The target was a lipoyl-binding domain-containing protein: MTVKYHVNGLWIEKKDDQIIIGLSEKGQDDAGDIMFANLMIDSDYLEAGDTLIGVEGAKAVTDFTTPFAGNVLAIHEAIEEDFDLLNSTDRADNWIVKLRPKDTSLFSQLLDKPFPSEDSVG

The starting binder was a nanobody, numbered sequentially along its chain: EVQLVESGGGLVKPGGSLRLSCAASGFTISTVIMAWFRQAPGKEREFVSAILPGGRTYYARSVKGRFTISRDNAKNSLYLQMNSLRAEDTAVYYCAANLSYEGGGRADKFQYWGQGTLVTVSS

Structure prediction before any mutation:
Amino acid sequence: MTVKYHVNGLWIEKKDDQIIIGLSEKGQDDAGDIMFANLMIDSDYLEAGDTLIGVEGAKAVTDFTTPFAGNVLAIHEAIEEDFDLLNSTDRADNWIVKLRPKDTSLFSQLLDKPFPSEDSVG
Amino acid sequence: EVQLVESGGGLVKPGGSLRLSCAASGFTISTVIMAWFRQAPGKEREFVSAILPGGRTYYARSVKGRFTISRDNAKNSLYLQMNSLRAEDTAVYYCAANLSYEGGGRADKFQYWGQGTLVTVSS
């Protein structure tokens, strides 16, 4: 099992023919302490760029979009009953969606660490 | 003195609708987090919905799509429109204010509470 990171604040785990997408340490740092969230997955299928979740954090309001297109296998609906799941560092708590992706070629281009190089961020 | 007074509760059949109101005094509701919570018999108080100073709204999964939170800044009043009511919605509903803008939807972060209004959904 391999976990990589998207610069927009998501972790992505590849497992067999599935990926799991969750809120990374960078996503948590960008938002600050998360107060509310709104899951925005309404379809059995996502296109790259579709919004997964909007969060109201102490630092910012952030909408997180999927970098991968694919079929939706599961949504972590418990987030909308307990927003503090998104503040947890445990991936079992802060995951958002499980997909069967159409194309995983982007996965090799993702980061190995939750934060991108400091020089590439203004 | 800060006060929150709920009204609009009552008995309604499944599938029906109710509109709850919360009149606020002693502060301006548009500058704080306003929320509805509910407590069913034998259960812990649970988050229902919130509206933030900028107007963004959030809902618990169990009510999303059926309930709508809103406010009238001129009347300093908060509302909850409840549609497609189910037996599981039976509870005392509370209006609450979080003036600190911390901790979001957790009940222990809300400083001011109304007395509650009973909603009963029953045949």

All structures and binding effects were computational predictions, not experimental measurements.

The first variant changed binder tyrosine 101 to serine, glutamate 102 to glycine and glycine 103 to serine. It was predicted to bind far more weakly than the starting design, the initial baseline. In CDR3, Tyr101 had grazed target Met35, Gly103 had grazed Asp33 and Met35, and Glu102 had lacked a steady partner. The variant could not be placed reliably, and those light contacts did not explain why.

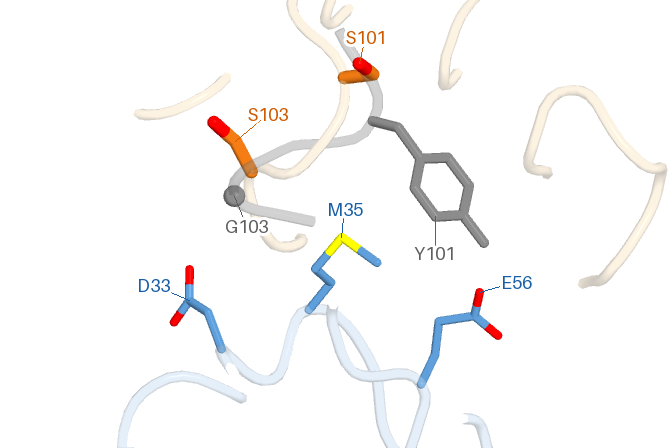
Glycine 103 and tyrosine 101 to serine, with old side chains gray, new ones orange, and target Asp33, Met35 and Glu56 blue. Dashes in these pictures mark polar contacts in a single prediction; the text counts only contacts that most of the models share.

Changing tyrosine 101 to valine and glycine 105 to glutamate strongly disfavored predicted binding. Gly105, in CDR3, had formed a backbone-to-backbone hydrogen bond with target Met35. No dependable pose emerged, but an added side chain may have disturbed that close approach.

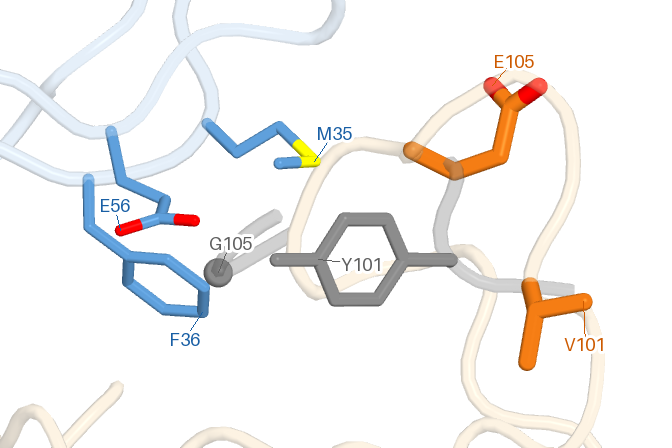
Glycine 105 to glutamate and tyrosine 101 to valine, overlaid on the baseline pose beside target Met35, Phe36 and Glu56.

Taking arginine 56 to glutamate and tyrosine 58 to histidine greatly weakened the modelled interaction. In CDR2, Arg56 had salt-bridged target Glu56, while Tyr58 had hydrogen-bonded to it and packed against Phe36, Ala37 and Asn38. The new pose was uncertain; charge repulsion and a smaller ring could both have contributed.

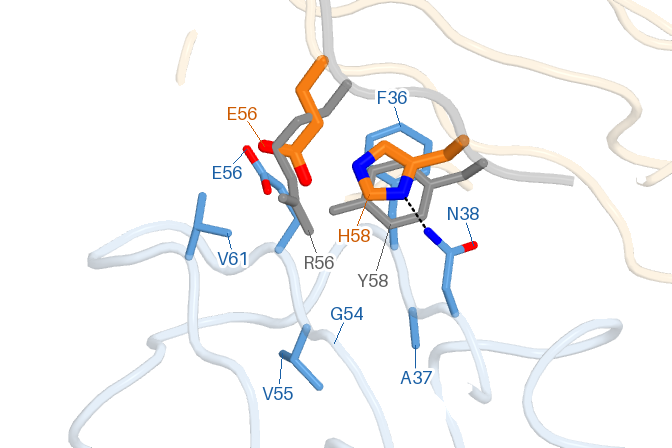
Tyrosine 58 to histidine and arginine 56 to glutamate, with target residues including Phe36, Asn38 and Glu56.

The variant with tyrosine 101 to serine and glycine 104 to arginine looked like a far worse binder in the prediction. Both original residues had only brushed target Met35, with Gly104 also near Phe36. Without a reliable pose, neither replacement could be singled out.

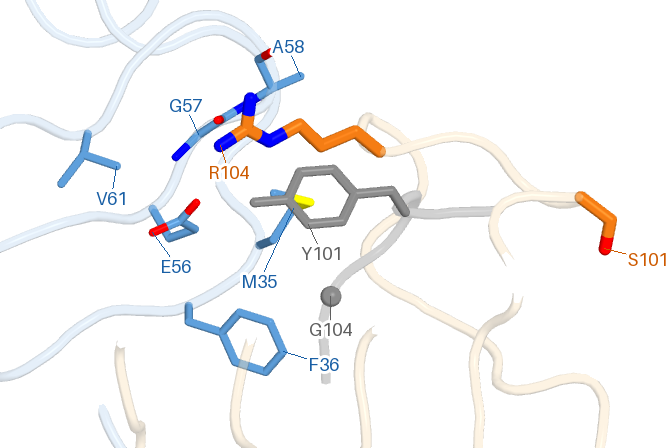
Glycine 104 to arginine and tyrosine 101 to serine, overlaid on the baseline pose near target Met35, Phe36 and Glu56.

Next came alanine 50 to valine, tyrosine 59 to phenylalanine and arginine 106 to glycine. This binder was expected to bind more weakly. Ala50, in CDR2, had rested against target Phe36, Tyr59 had skimmed Glu80, and Arg106 had paired with Asp84. Crowding or a lost charge were plausible causes, though the geometry remained unresolved.

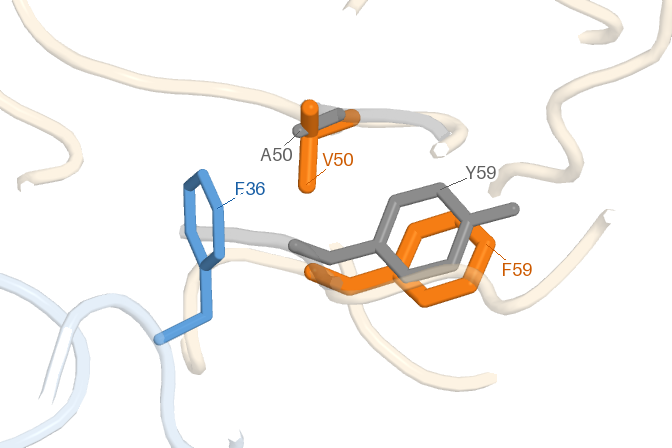
Alanine 50 to valine and tyrosine 59 to phenylalanine, with target Phe36.

Applied alone, glycine 104 to valine strongly disfavored computed binding. Glycine's faint contacts with target Met35 and Phe36 offered little explanation, and the variant had no trustworthy placement. Valine, which branches beside the backbone, may have restricted the loop's shape.

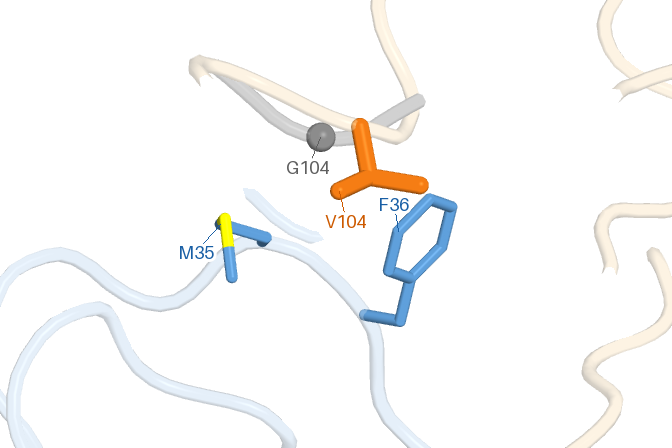
Glycine 104 to valine, overlaid on the baseline pose beside target Met35 and Phe36.

Changing tyrosine 101 and glycine 103 to serine greatly weakened the predicted interaction. Light contacts around target Asp33 and Met35 again gave way to an uncertain pose. Binder Glu102 was retained here, so the serines sufficed for the loss.

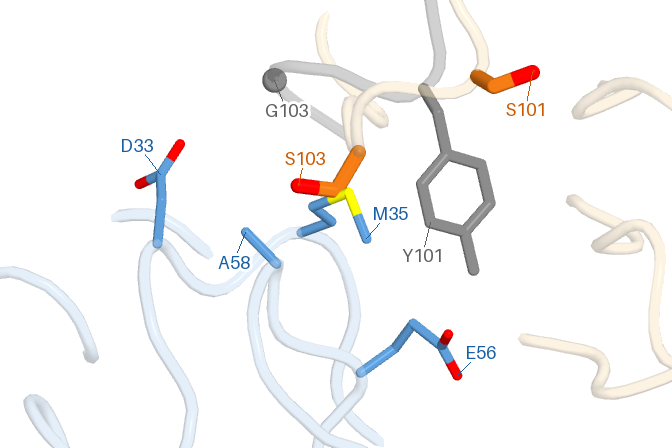
Glycine 103 and tyrosine 101 to serine, overlaid on the baseline pose near target Asp33, Met35, Glu56 and Ala58.

The glycine 105 to valine variant was modelled as a far worse binder. No convincing complex emerged, suggesting that the backbone hydrogen bond to target Met35 depended on glycine's small size or flexibility.

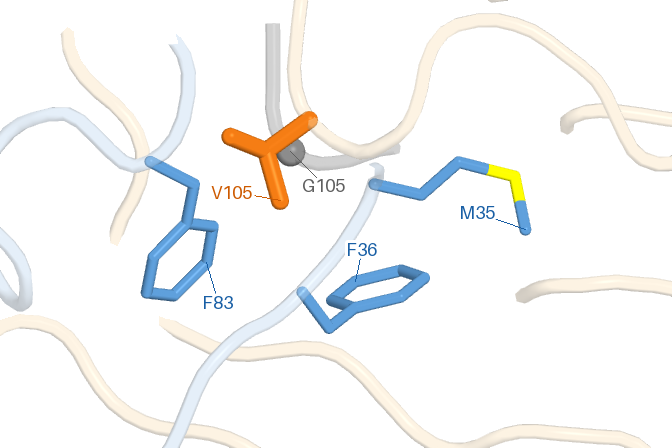
Glycine 105 to valine, with target Met35, Phe36 and Phe83.

Leucine 52 to threonine gave stronger predicted binding and became the baseline. Leucine, in CDR2, had packed against target Phe36 and Glu56; threonine kept only Glu56. Meanwhile, binder Ile33 reached target Met35 and Arg56 gained a salt bridge to Asp63. Binder Glu46 no longer sat near the like-charged Glu81, although Arg106 left Asp84. The smaller side chain perhaps let the surrounding interface settle better.

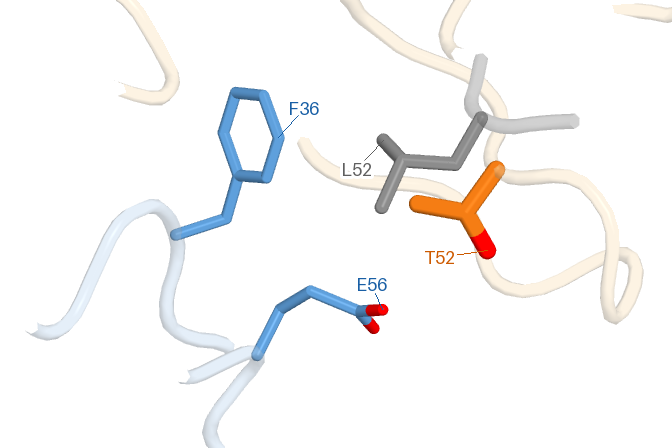
Leucine 52 to threonine, with target Phe36 and Glu56.

Together, tyrosine 59 to phenylalanine, glycine 104 to asparagine and arginine 106 to lysine favored predicted binding, and all were carried forward. Position 59 still skimmed target Glu80 and Phe83, position 104 brushed Ala58 instead of Met35 and Phe36, and position 106 remained without a steady partner. These contacts did not account for the gain.

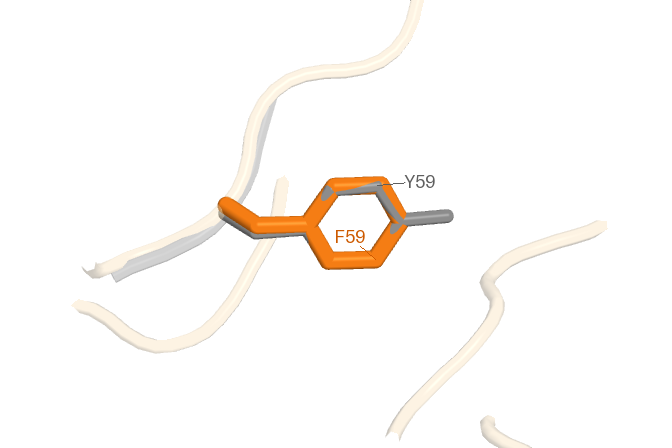
Tyrosine 59 to phenylalanine, with no target residue close enough to draw.

Returning threonine 52 to leucine greatly weakened the computed interaction, so threonine stayed. Leucine regained target Phe36, and binder Asn104 picked up Met35 and Asp84. However, binder Ile33 lost Met35 and Arg56 lost Asp63, supporting the idea that threonine helped through its neighbors.

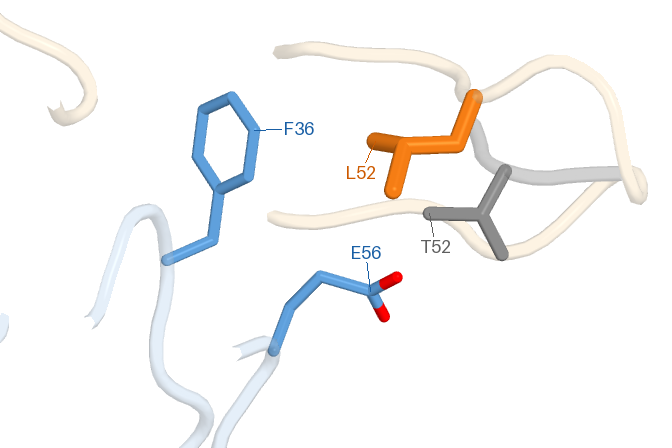
Threonine 52 to leucine, with target Phe36 and Glu56.

The variant with tyrosine 101 to lysine and asparagine 104 to arginine looked like a better binder in the prediction and became the baseline. Tyr101 had by then packed against target Met35 and hydrogen-bonded to Glu56, whereas lysine merely grazed Met35. Arg104, however, formed salt bridges with target Asp33 and Asp84 and leaned on Asn87. Binder Lys106 also paired with Asp82, and Thr52 reached Phe36. Positive charge apparently suited this acidic patch, though context mattered: Arg104 had fared badly alongside Ser101 in the starting design.

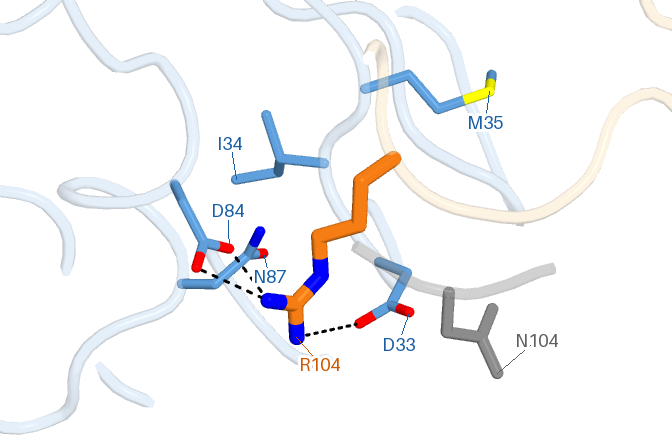
Asparagine 104 to arginine, with the old binder overlaid on the new pose, near target Asp33, Met35, Asp84 and Asn87.

With glycine 105 to tyrosine, the binder was expected to bind far more weakly. Tyrosine lay against target Met35, Phe36 and Phe83 and hydrogen-bonded to Asp82, but the backbone bond to Met35 disappeared, as did binder Lys106's salt bridge. The new contacts seemingly could not compensate.

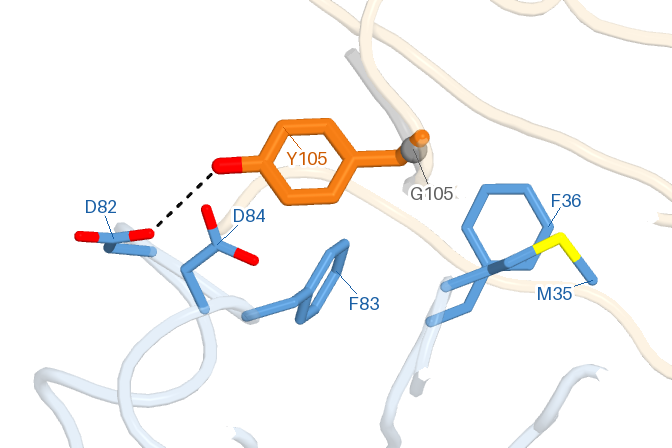
Glycine 105 to tyrosine, with target Met35, Phe36, Asp82, Phe83 and Asp84.

Applied to the baseline, glycine 103 to serine disfavored predicted binding. Its glancing contact shifted from target Met35 to Ala58, while binder Arg104 lost Asp84 and Thr52 lost Phe36. Glycine may have allowed a loop shape that positioned the adjacent arginine.

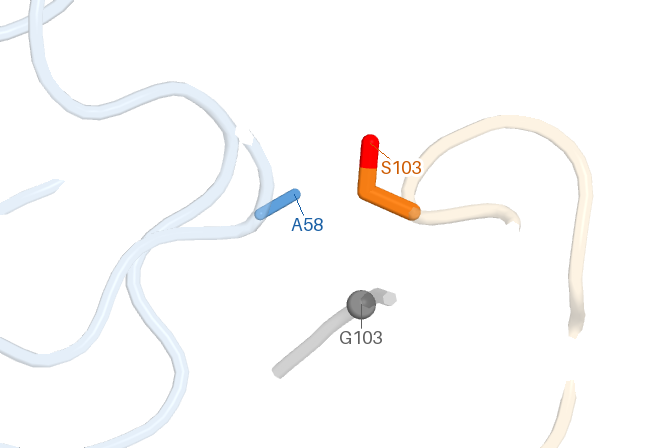
Glycine 103 to serine, with the old binder overlaid on the new pose, beside target Ala58.

Changing alanine 50 to tyrosine and phenylalanine 59 to tryptophan greatly weakened the modelled interaction. Ala50 had sat against target Phe36, while Phe59 had only skirted Glu80 and Phe83. The pose became unreliable, possibly through crowding, though neither enlargement was tested alone.

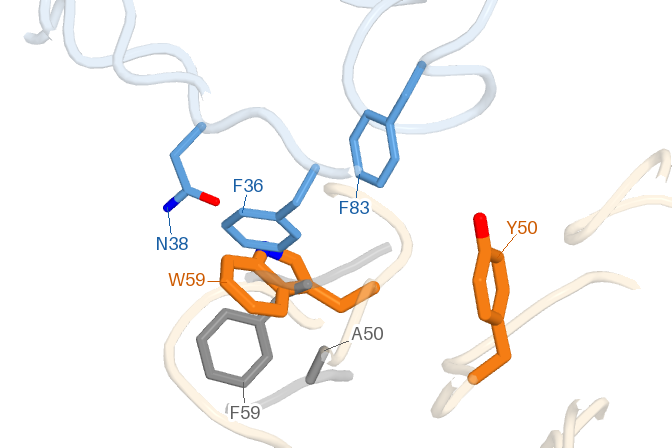
Phenylalanine 59 to tryptophan and alanine 50 to tyrosine, with target Phe36, Asn38 and Phe83.

The variant with tyrosine 58 to glutamate and glycine 103 to glutamine was predicted to be a far worse binder. It had no well-defined placement. An acid in place of the ring that had engaged target Phe36 and Glu56 probably cost packing and added repulsion, while replacing Gly103, near target Met35, may have disturbed CDR3.

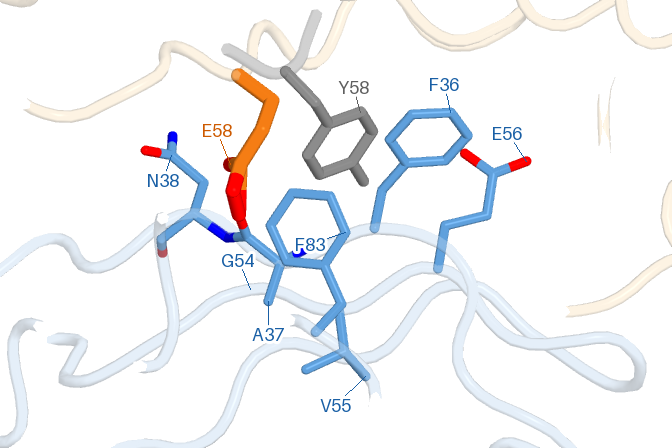
Tyrosine 58 to glutamate, with target residues including Phe36, Ala37, Asn38 and Glu56.

Another variant combined isoleucine 33 to leucine, tyrosine 58 to phenylalanine and glycine 105 to serine. Its computed binding was far weaker. Leu33, in CDR1, kept target Met35 and Phe36, and Phe58 extended its packing to Gly54 and Val55 but lacked the hydroxyl that had bonded to Glu56. Ser105 lost the backbone bond to Met35, and binder Arg56 lost its salt bridge with Glu56. These and other losses apparently outweighed new contacts from binder Phe59 to Asn38 and Phe110 to Phe36.

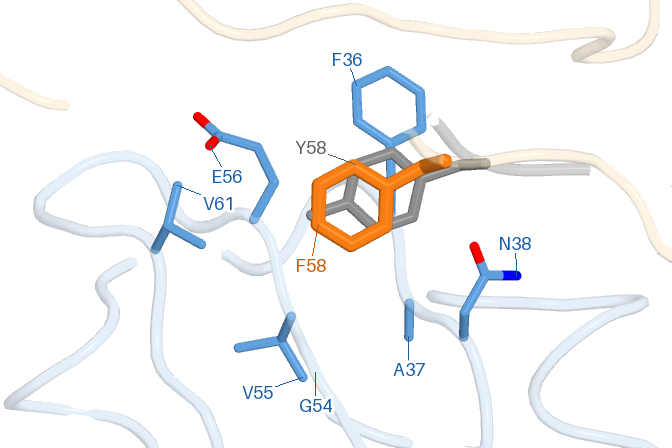
Tyrosine 58 to phenylalanine, with target residues including Phe36, Gly54, Val55 and Glu56.

The best design, predicted to bind far better than the start, carried Thr52, Phe59, Lys101, Arg104 and Lys106: EVQLVESGGGLVKPGGSLRLSCAASGFTISTVIMAWFRQAPGKEREFVSAITPGGRTYFARSVKGRFTISRDNAKNSLYLQMNSLRAEDTAVYYCAANLSKEGRGKADKFQYWGQGTLVTVSS

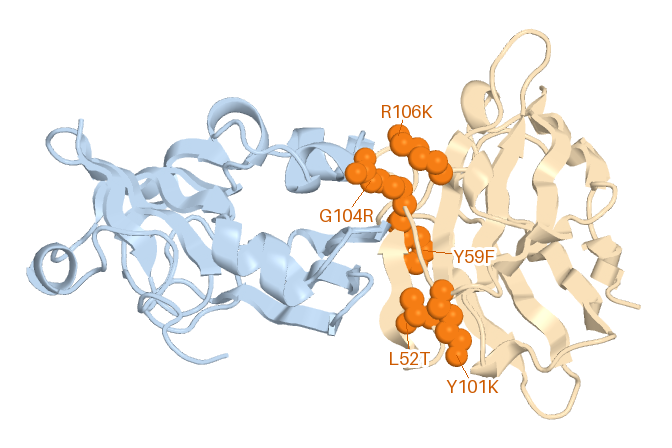
The whole final complex, with the target pale blue, the binder pale orange and side chains differing from the start as orange spheres.

The predictions favored a binder that covered target Met35, Phe36 and Phe83 with snug, largely nonpolar side chains, supplied by Ile33, Phe47, Ala50, Thr52 and Tyr58. Threonine was preferred over leucine at 52, and tyrosine at 58 offered both a ring for packing and a hydroxyl for target Glu56. Around this core, they favored positive residues facing the target's acids: binder Arg56 with Glu56 and Asp63, Arg61 with Glu77 and Glu81, Lys64 with Glu80, Arg104 with Asp33 and Asp84, and Lys106 with Asp82. The roles of Phe47, Arg61 and Lys64 rested on contacts alone, since they were never varied.

In CDR3, the predictions favored glycine at 103 and especially at 105, whose backbone bonded to target Met35. The clearest things to avoid were replacing either glycine and placing valine at 104. Larger residues at binder position 50 and acids at 56 or 58 also looked unfavorable, although they appeared only alongside other replacements.